The target is a cupin type-2 domain-containing protein from Acidobacteriota, possibly a single domain of it. The site spans several strands and neighbouring loops, where hydrophobic side chains lie among charged ones.

Target sequence: MRREGHWLKDGRISETLVKYSDFRIVLILMQAGTLMQEHKADARISIHGLSGRLMVQLPEKTVELSAGDLLVLEKCLPHDVKAVEDSAFLLSISWPHGDGQEA

Starting antibody Fv: VH: QVQLQESGPGLVKPSETLSLTCTVSGGSGLDDRYYWTWIRQSPGKGLEWIGHIRRSEYIKYNPSLKSRLTISIDTSKTQFSLKLSSVTAADTAIYYCVRIRNFIGDIIWGQGTMVTVSS VL: DIQMTQSPSSLSASVGDRVTITCQASQDVKILVNWYQQKPGKAPKLLIYDASKLKTGVPSRFSGSGSGTDFTFTISSLQPEDIATYFCQHSVSYPLAFGGGTKVEIK

Backbone model:
């Protein structure tokens, strides 16, 4: 796991494990109380809990995500994510038409 | 600096419909990252969340009021509104419009408007 | 629905005193609790979110703690301008719910 100054400032660290133009998997570690940056692209997202506990605020409900839980969000569904404990999760992102920018 | 201002009649007769409008000024108008919310405050019930709207399509109502309640949004006028039908004295309260994005601690209250339900 | 039970309903203390207000949730609300200050004729003002995070510009004499169902709000040294009613509120699910309030007065 890469450690950078951002970990100390925003309580979050991420490492991209898989990257294609249409698909990405990111490992994310979050300290308790940390907010995950809102997804900025029109994409399908899944969140797979590895440890700890996340709360996901949706327009009609709040969802809890613990280790072993999987949440898949509808395309464009508004969401905010907060770690309520020190947490780790996998974020998978899919752009059906390839707008995730491949290097 | 976003500001929210409630407007509407201060006196409503029993069995009629309470209708309020919140006008949003400053900032980016009715920003679609926020929940545009109604909350009321009365001596008997204290602070009570009424419901919210986001992007005109994501609406949530307090179950206790749902059957009488409509919240709507007009992005062209930078306004959102509350209609509460069949009011009684129990609906007498100060009504606030509130912009909420709770997970980031971003909450802005309007000034509040008193609505009295009386014959 | 989750209820927030706040105590005491009122208190009176001297300038410089430590003031403690408690709030109990009927179900686990994690850390998702806000604390508000409301002065007469004004809308509530957010002081604390996530149980313990001070909103920008809020004096450091205000603090919050707790998780799960039991939460505490503290004014470490009461000042005359702190005369107000204080409310807790959970944001874990809808409907959002508020405590009944605590009116704080100076002796």

Each chain is numbered sequentially, not by an antibody scheme. At the start, the heavy-chain CDR-H3 lies over the target's strand residues Met55, Gln57 and Asp80 to Lys82, while CDR-H2 meets the loops bearing Pro59 and Pro78. The light-chain loops reach target Met55, Gln57, Lys82 and Val84.

All structures and outcomes here come from computation rather than experiment. Each step mutates the best design so far, called the reference.

## Step 1

Q: Where does the variant with light-chain I31V and S91M stand relative to the reference?

A: Behind it in predicted binding. Light-chain Ile31 rests against target Val84, and Ser91 grazes target Thr62. Valine shortens one side chain while methionine enlarges the other, but the variant has no reliable pose to show which matters.

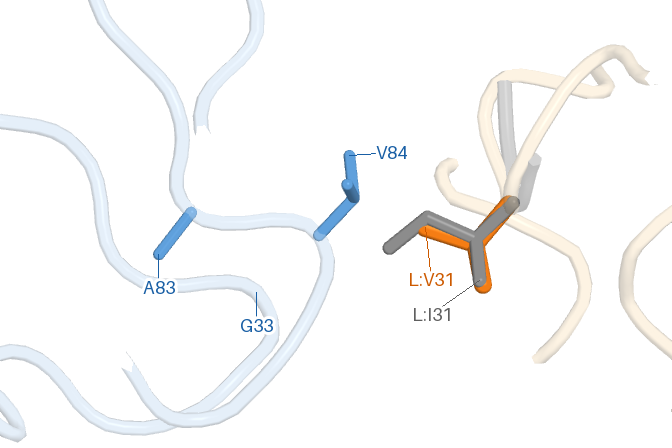
Light-chain I31V, overlaid on the reference pose, with the old side chain gray, the new one orange, and target Gly33, Ala83 and Val84 blue. These views use one predicted model apiece and draw its polar contacts as dashes; some don't hold up in repeat predictions, and the text doesn't count them.

## Step 2

Q: Is the variant with heavy-chain R55N and F103Q likely to gain or lose affinity?

A: It is predicted to lose affinity. Heavy-chain Arg55 hydrogen-bonds to the backbone of target Cys76, and Phe103 nestles among target Leu35, Met55, Gln57, Asp80, Val81 and Lys82. Polar glutamine may be a poor substitute for that ring, though the pose is uncertain and neither mutation is isolated.

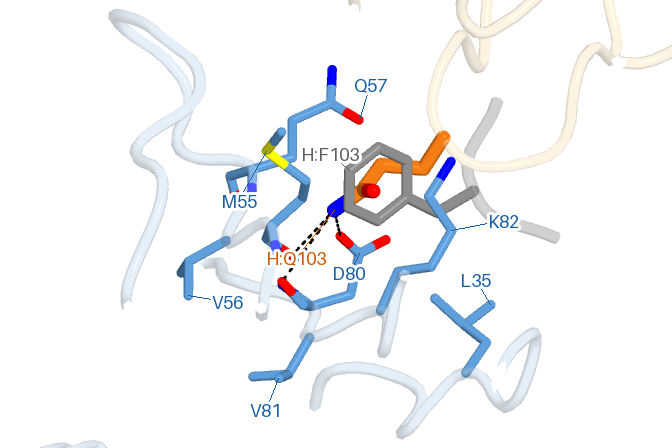
Heavy-chain F103Q among target Leu35, Met55, Gln57 and Asp80 to Lys82.

## Step 3

Q: Would the variant with heavy-chain R33H and R54G outcompete the reference?

A: No, it is expected to lose. Heavy-chain Arg33 only brushes target Glu38, whereas Arg54 leans on target Pro78. Glycine removes that side chain and may loosen CDR-H2, but no dependable structure tests this idea or excludes a role for His33.

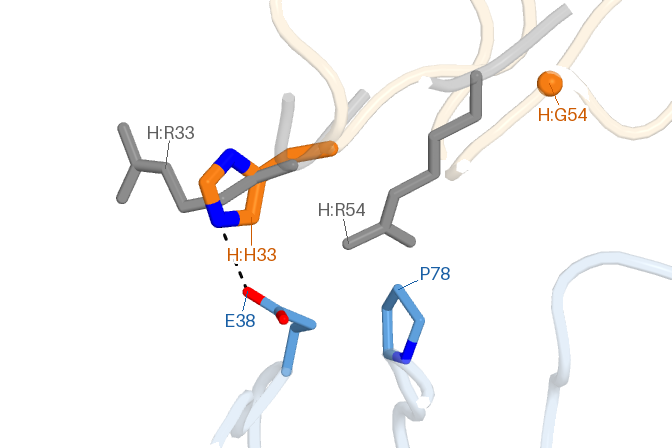
Heavy-chain R54G and R33H with target Glu38 and Pro78.

## Step 4

Q: If the reference acquires light-chain I31F and L32Y, which way does binding move?

A: Sharply downward, by prediction. In CDR-L1, Ile31 lies against target Val84 and Leu32 against target Met55. Two aromatic rings may be too bulky here, although the variant cannot be placed with confidence.

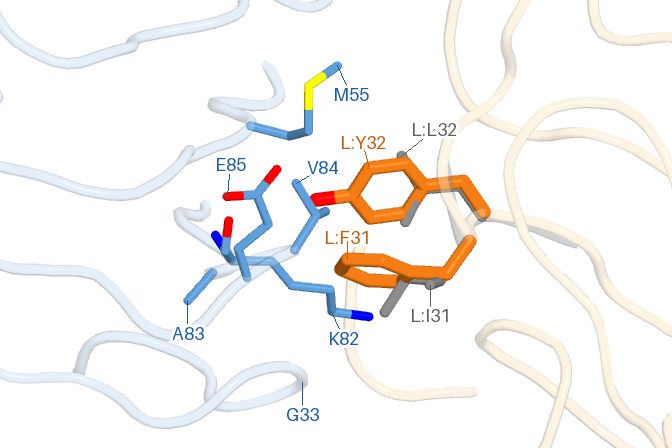
Light-chain I31F and L32Y, overlaid on the reference pose, near target Met55, Lys82 and Val84.

## Step 5

Q: Do heavy-chain Y35R and R55Q add, preserve or sacrifice binding strength?

A: They sacrifice much of the predicted strength. Heavy-chain Tyr35 contacts target Pro59, and Arg55 contacts target Cys76 and Pro78. Aromatic rings pair well with proline, so replacing tyrosine with a flexible, charged chain could be costly. The new contacts remain unresolved.

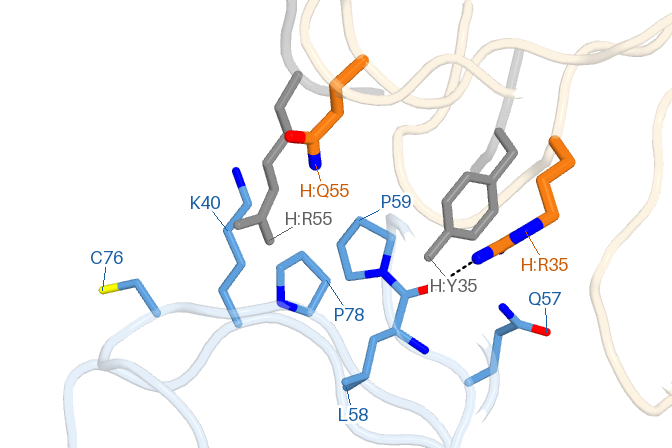
Heavy-chain Y35R and R55Q near target Pro59, Cys76 and Pro78.

## Step 6

Q: How does heavy-chain N102W affect the binder compared with the reference?

A: The variant is predicted to underperform. Asn102 in CDR-H3 has no stable target contact and the variant has no trustworthy pose, so contacts do not explain the result. Tryptophan might crowd or reshape the loop that carries Phe103.

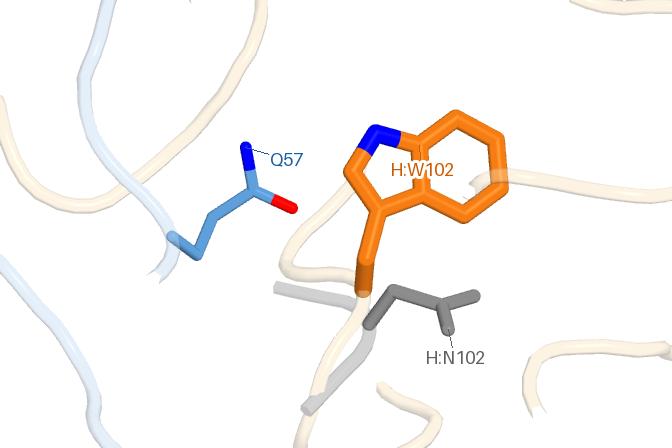
Heavy-chain N102W beside target Gln57.

## Step 7

Q: Where do light-chain V92L and Y94F put the design relative to the reference?

A: Ahead in predicted binding, and both mutations carry forward. In CDR-L3, Val92 only skims target Met55 and Thr62, whereas the longer Leu92 presses against Met55 and hydrogen-bonds to Thr62 through its own backbone. Tyr94 hydrogen-bonds to target Gln57 and touches Glu60 and Lys61, while Phe94, lacking the hydroxyl, lies against Gln57.

Elsewhere, heavy-chain Asn102 gains a hydrogen bond to target Gln57, and heavy-chain His52 loses one to target Pro59. Closer packing over the strands may explain the gain, but the credit belongs to the pair.

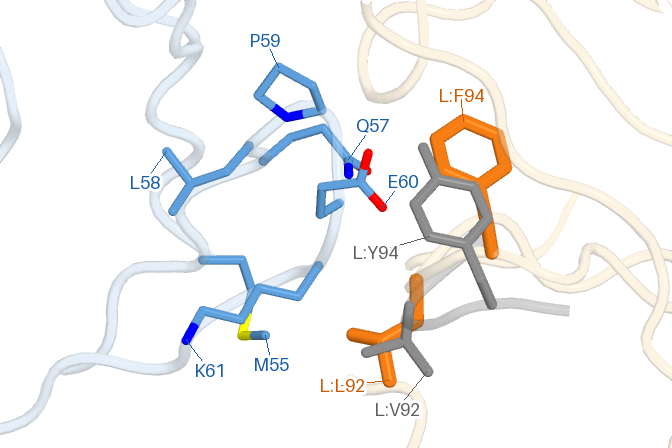
Light-chain V92L and Y94F with target Met55, Gln57, Glu60 and Lys61.

## Step 8

Q: Are heavy-chain R101K and light-chain L32K likely to raise or lower affinity?

A: They lower predicted affinity greatly. Heavy-chain Arg101 hydrogen-bonds to target Gln37 and forms a salt bridge with Asp80. Light-chain Leu32 now touches target Lys82 and Val84. Lysine lacks arginine's broad bonding group at the first position and may be repelled by Lys82 at the second, but no reliable pose confirms either effect.

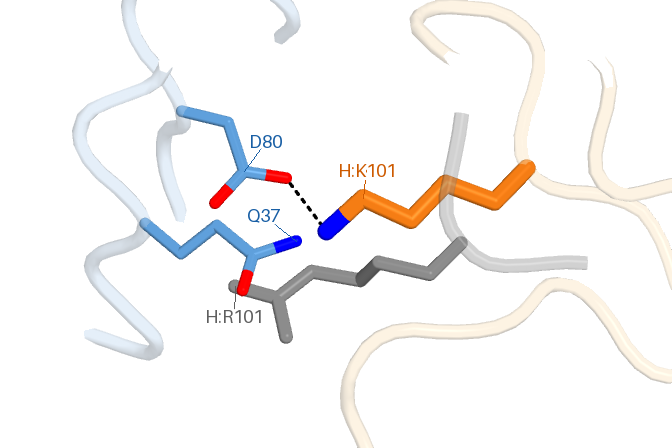
Heavy-chain R101K with target Gln37 and Asp80.

## Step 9

Q: Would the variant with heavy-chain R33K and I104Y outcompete the reference?

A: Yes, it is predicted to, and it becomes the reference. Heavy-chain Lys33, like the arginine, hardly reaches the target. Tyr104 keeps isoleucine's contact with target Leu35 and extends to Asp80, so its larger surface may help.

Salt bridges also shift: heavy-chain Arg101 moves from target Asp80 to Glu38, and heavy-chain Arg54 takes up Asp80. Neither mutation can be credited alone.

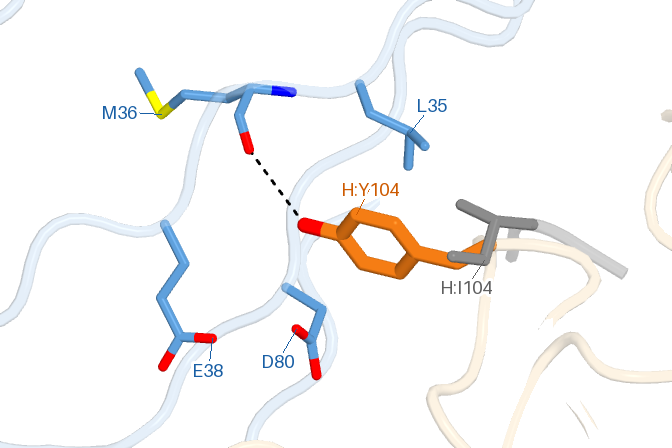
Heavy-chain I104Y near target Leu35, Glu38 and Asp80.

## Step 10

Q: If the reference takes on heavy-chain Y35L and Y58L, in which direction does binding move?

A: Far downward, in the prediction. Heavy-chain Tyr35 lightly touches the target around Pro59, while Leu35 holds no lasting contact. Tyr58 spans target Pro59, Leu77 and Pro78, but its replacement reaches only Pro59 and Glu60. Heavy-chain Arg54 also lets go of target Pro78 and Asp80. Hydrophobicity alone seems insufficient, and ring shape probably matters at one or both positions.

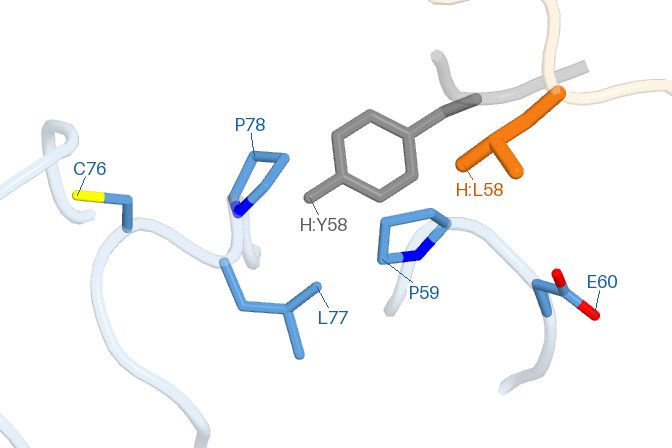
Heavy-chain Y58L with target Pro59, Glu60, Leu77 and Pro78.

## Step 11

Q: With heavy-chain Y35H and light-chain L32R, is binding strength gained, kept or sacrificed?

A: A large share of the computed strength is sacrificed. Both replace light contacts with firmer ones: heavy-chain His35 hydrogen-bonds to the backbone of target Pro59, and light-chain Arg32 lies on target Met55.

However, heavy-chain Arg54 and Arg101 lose their salt bridges, heavy-chain Tyr58 leaves target Pro78, and heavy-chain Asp32 approaches the likewise negative target Glu38. These wider costs appear to outweigh the local gains.

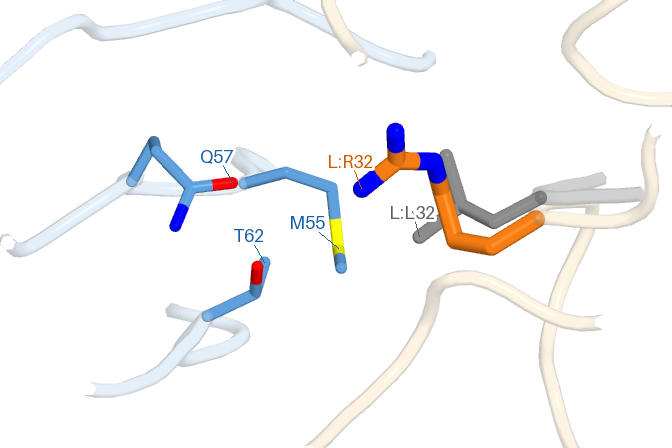
Light-chain L32R, with the old binder overlaid on the new pose, near target Met55, Gln57 and Thr62.

## Step 12

Q: How does the variant with heavy-chain K33T and F103Q compare with the reference?

A: It is predicted to underperform badly, and its pose is uncertain. Heavy-chain Lys33 merely grazes target Glu38, while Phe103 covers target Met55, Gln57, Asp80 and Lys82. F103Q has now fared poorly with different partners, which points to the lost ring without proving it responsible.

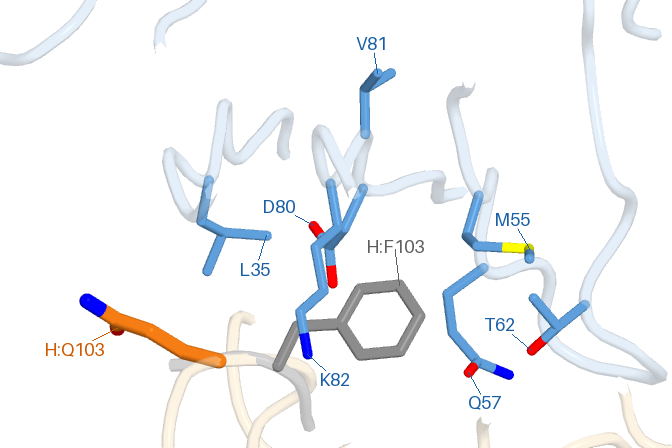
Heavy-chain F103Q with target Met55, Gln57, Asp80 and Lys82.

## Step 13

Q: Where does the heavy-chain D32T variant stand against the reference?

A: About level in predicted binding, so the reference stays. Heavy-chain Asp32 forms a salt bridge with target Lys40, whereas threonine makes no persistent contact. The bridge from heavy-chain Arg101 to target Glu38 also disappears. These charge pairs may add little, as is common where water competes for them.

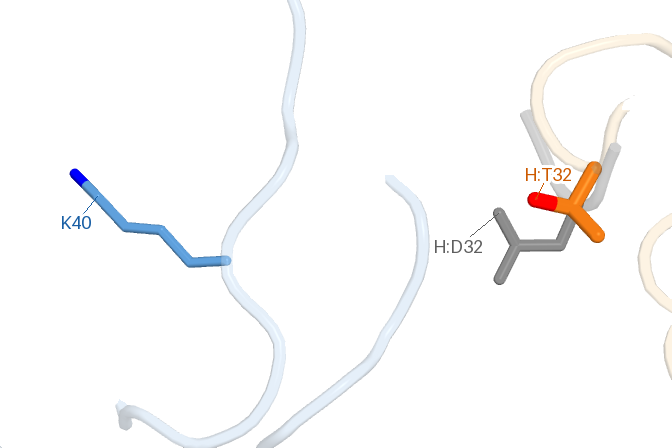
Heavy-chain D32T beside target Lys40.

## Step 14

Q: Is heavy-chain R55Q likely to gain or lose affinity?

A: Likely neither: predicted affinity holds, and the mutation is not kept. Arginine's hydrogen bond to the backbone of target Cys76 gives way to glutamine resting on Pro78. Heavy-chain Tyr35 and His52 gain contacts with target Pro59, while heavy-chain Asn102 releases target Gln57. The exchanges seem to balance, which also makes Y35R the likelier cause of the drop in step 5, albeit in a different background.

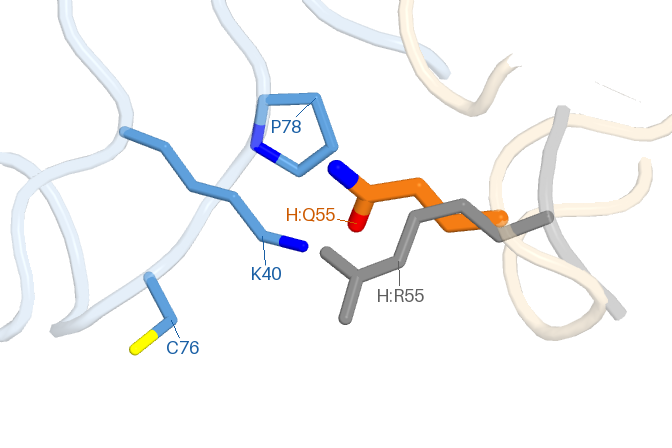
Heavy-chain R55Q near target Lys40, Cys76 and Pro78.

## Step 15

Q: Would heavy-chain D31Q and F103E let the variant outcompete the reference?

A: No, it is expected to lose by a wide margin. Heavy-chain Asp31 has no consistent target contact, so suspicion falls on position 103. Glutamate removes the ring and would put a negative charge near target Asp80, although no credible pose shows this.

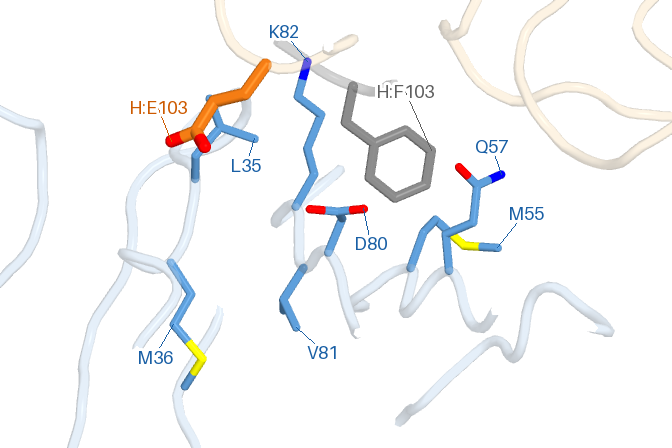
Heavy-chain F103E, overlaid on the reference pose, among target Met55, Gln57, Asp80 and Lys82.

## Step 16

Q: Supposing the reference acquires heavy-chain Y58D and R101Q, where does binding go?

A: Steeply downward, as computed. Aspartate replaces the ring covering target Pro59, Leu77 and Pro78 with a small charged group, and glutamine cannot keep arginine's salt bridge to target Glu38. Either could hurt, and the variant's placement is too uncertain to say more.

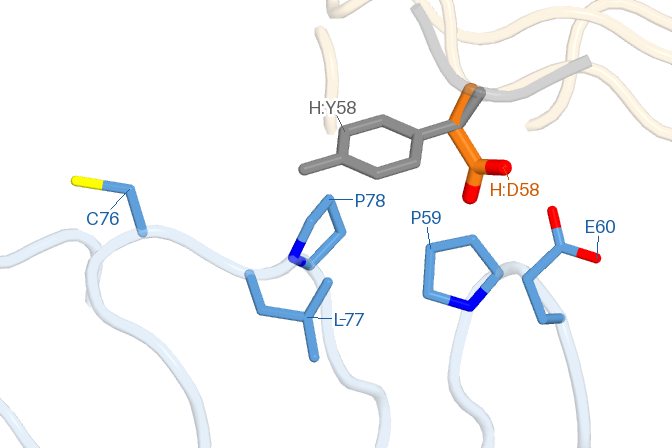
Heavy-chain Y58D, overlaid on the reference pose, near target Pro59, Leu77 and Pro78.

## Step 17

Q: Does heavy-chain R54M add, preserve or sacrifice binding strength?

A: Predicted strength improves, and the mutation is kept. Heavy-chain Arg54 touches target Pro78 and pairs with Asp80. Methionine gives up the salt bridge but contacts both Pro59 and Pro78, and a flexible nonpolar chain plausibly suits these rings better.

Heavy-chain Tyr35 also settles against target Leu58 and Pro59 and hydrogen-bonds to the Leu58 backbone, though some contacts with target Gln57 are lost. Because the mutation comes alone, the gain is its own.

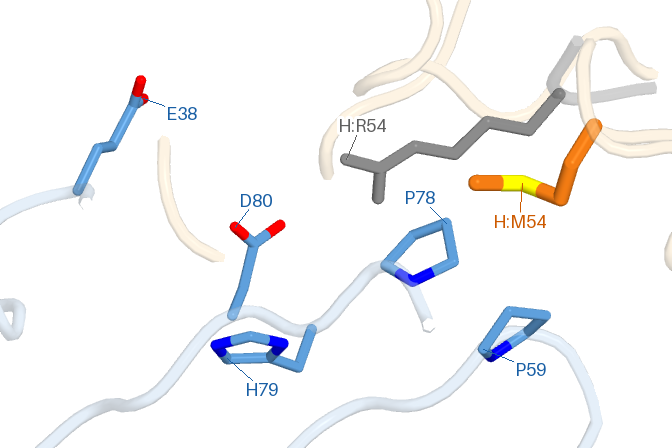
Heavy-chain R54M with target Pro59, Pro78 and Asp80.

## What the predictions favor

The best design carries light-chain V92L and Y94F with heavy-chain R33K, I104Y and R54M. Its predicted binding is far better than the starting design's, and its interface is modelled with confidence.

Final sequence: VH: QVQLQESGPGLVKPSETLSLTCTVSGGSGLDDKYYWTWIRQSPGKGLEWIGHIMRSEYIKYNPSLKSRLTISIDTSKTQFSLKLSSVTAADTAIYYCVRIRNFYGDIIWGQGTMVTVSS VL: DIQMTQSPSSLSASVGDRVTITCQASQDVKILVNWYQQKPGKAPKLLIYDASKLKTGVPSRFSGSGSGTDFTFTISSLQPEDIATYFCQHSLSFPLAFGGGTKVEIK

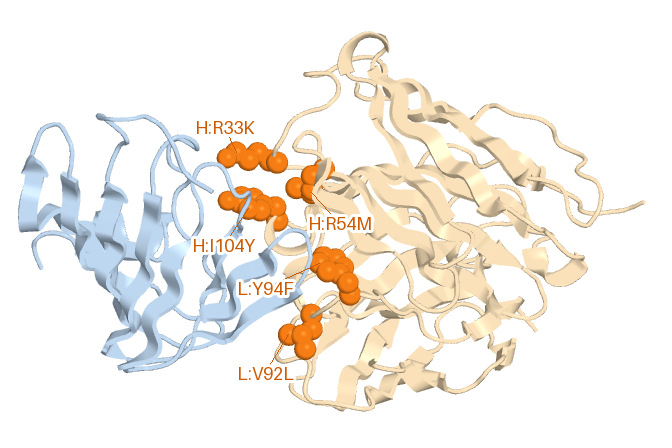
The whole final complex, with the target pale blue, the binder pale orange and the side chains that differ from the start as orange spheres.

Over the target's strands, the predictions favor an aromatic ring at heavy-chain 103, where phenylalanine covers target Met55 to Gln57 and Asp80 to Lys82. Beside it, heavy-chain Tyr104 meets target Leu35 and Asp80, while light-chain Leu92 and Phe94 line the stretch from target Gln57 to Thr62. Support for those three comes only from paired mutations.

Around target Pro59, Leu77 and Pro78, they favor broad aromatic or nonpolar side chains: tyrosines at heavy-chain 35 and 58, and methionine at 54. The best design also keeps complementary charges, pairing heavy-chain Arg101 with target Glu38 and Asp80, light-chain Asp50 with target Lys82, and light-chain Lys30 with target Glu64. The charges at heavy-chain 32 and 55 each appear dispensable.

The predictions disfavor tryptophan at heavy-chain 102. On the evidence of paired mutations, they also disfavor polar or acidic residues at heavy-chain 103, glycine at 54, replacements for heavy-chain Tyr35, Tyr58 or Arg101, and bulky or positive side chains in place of light-chain Leu32.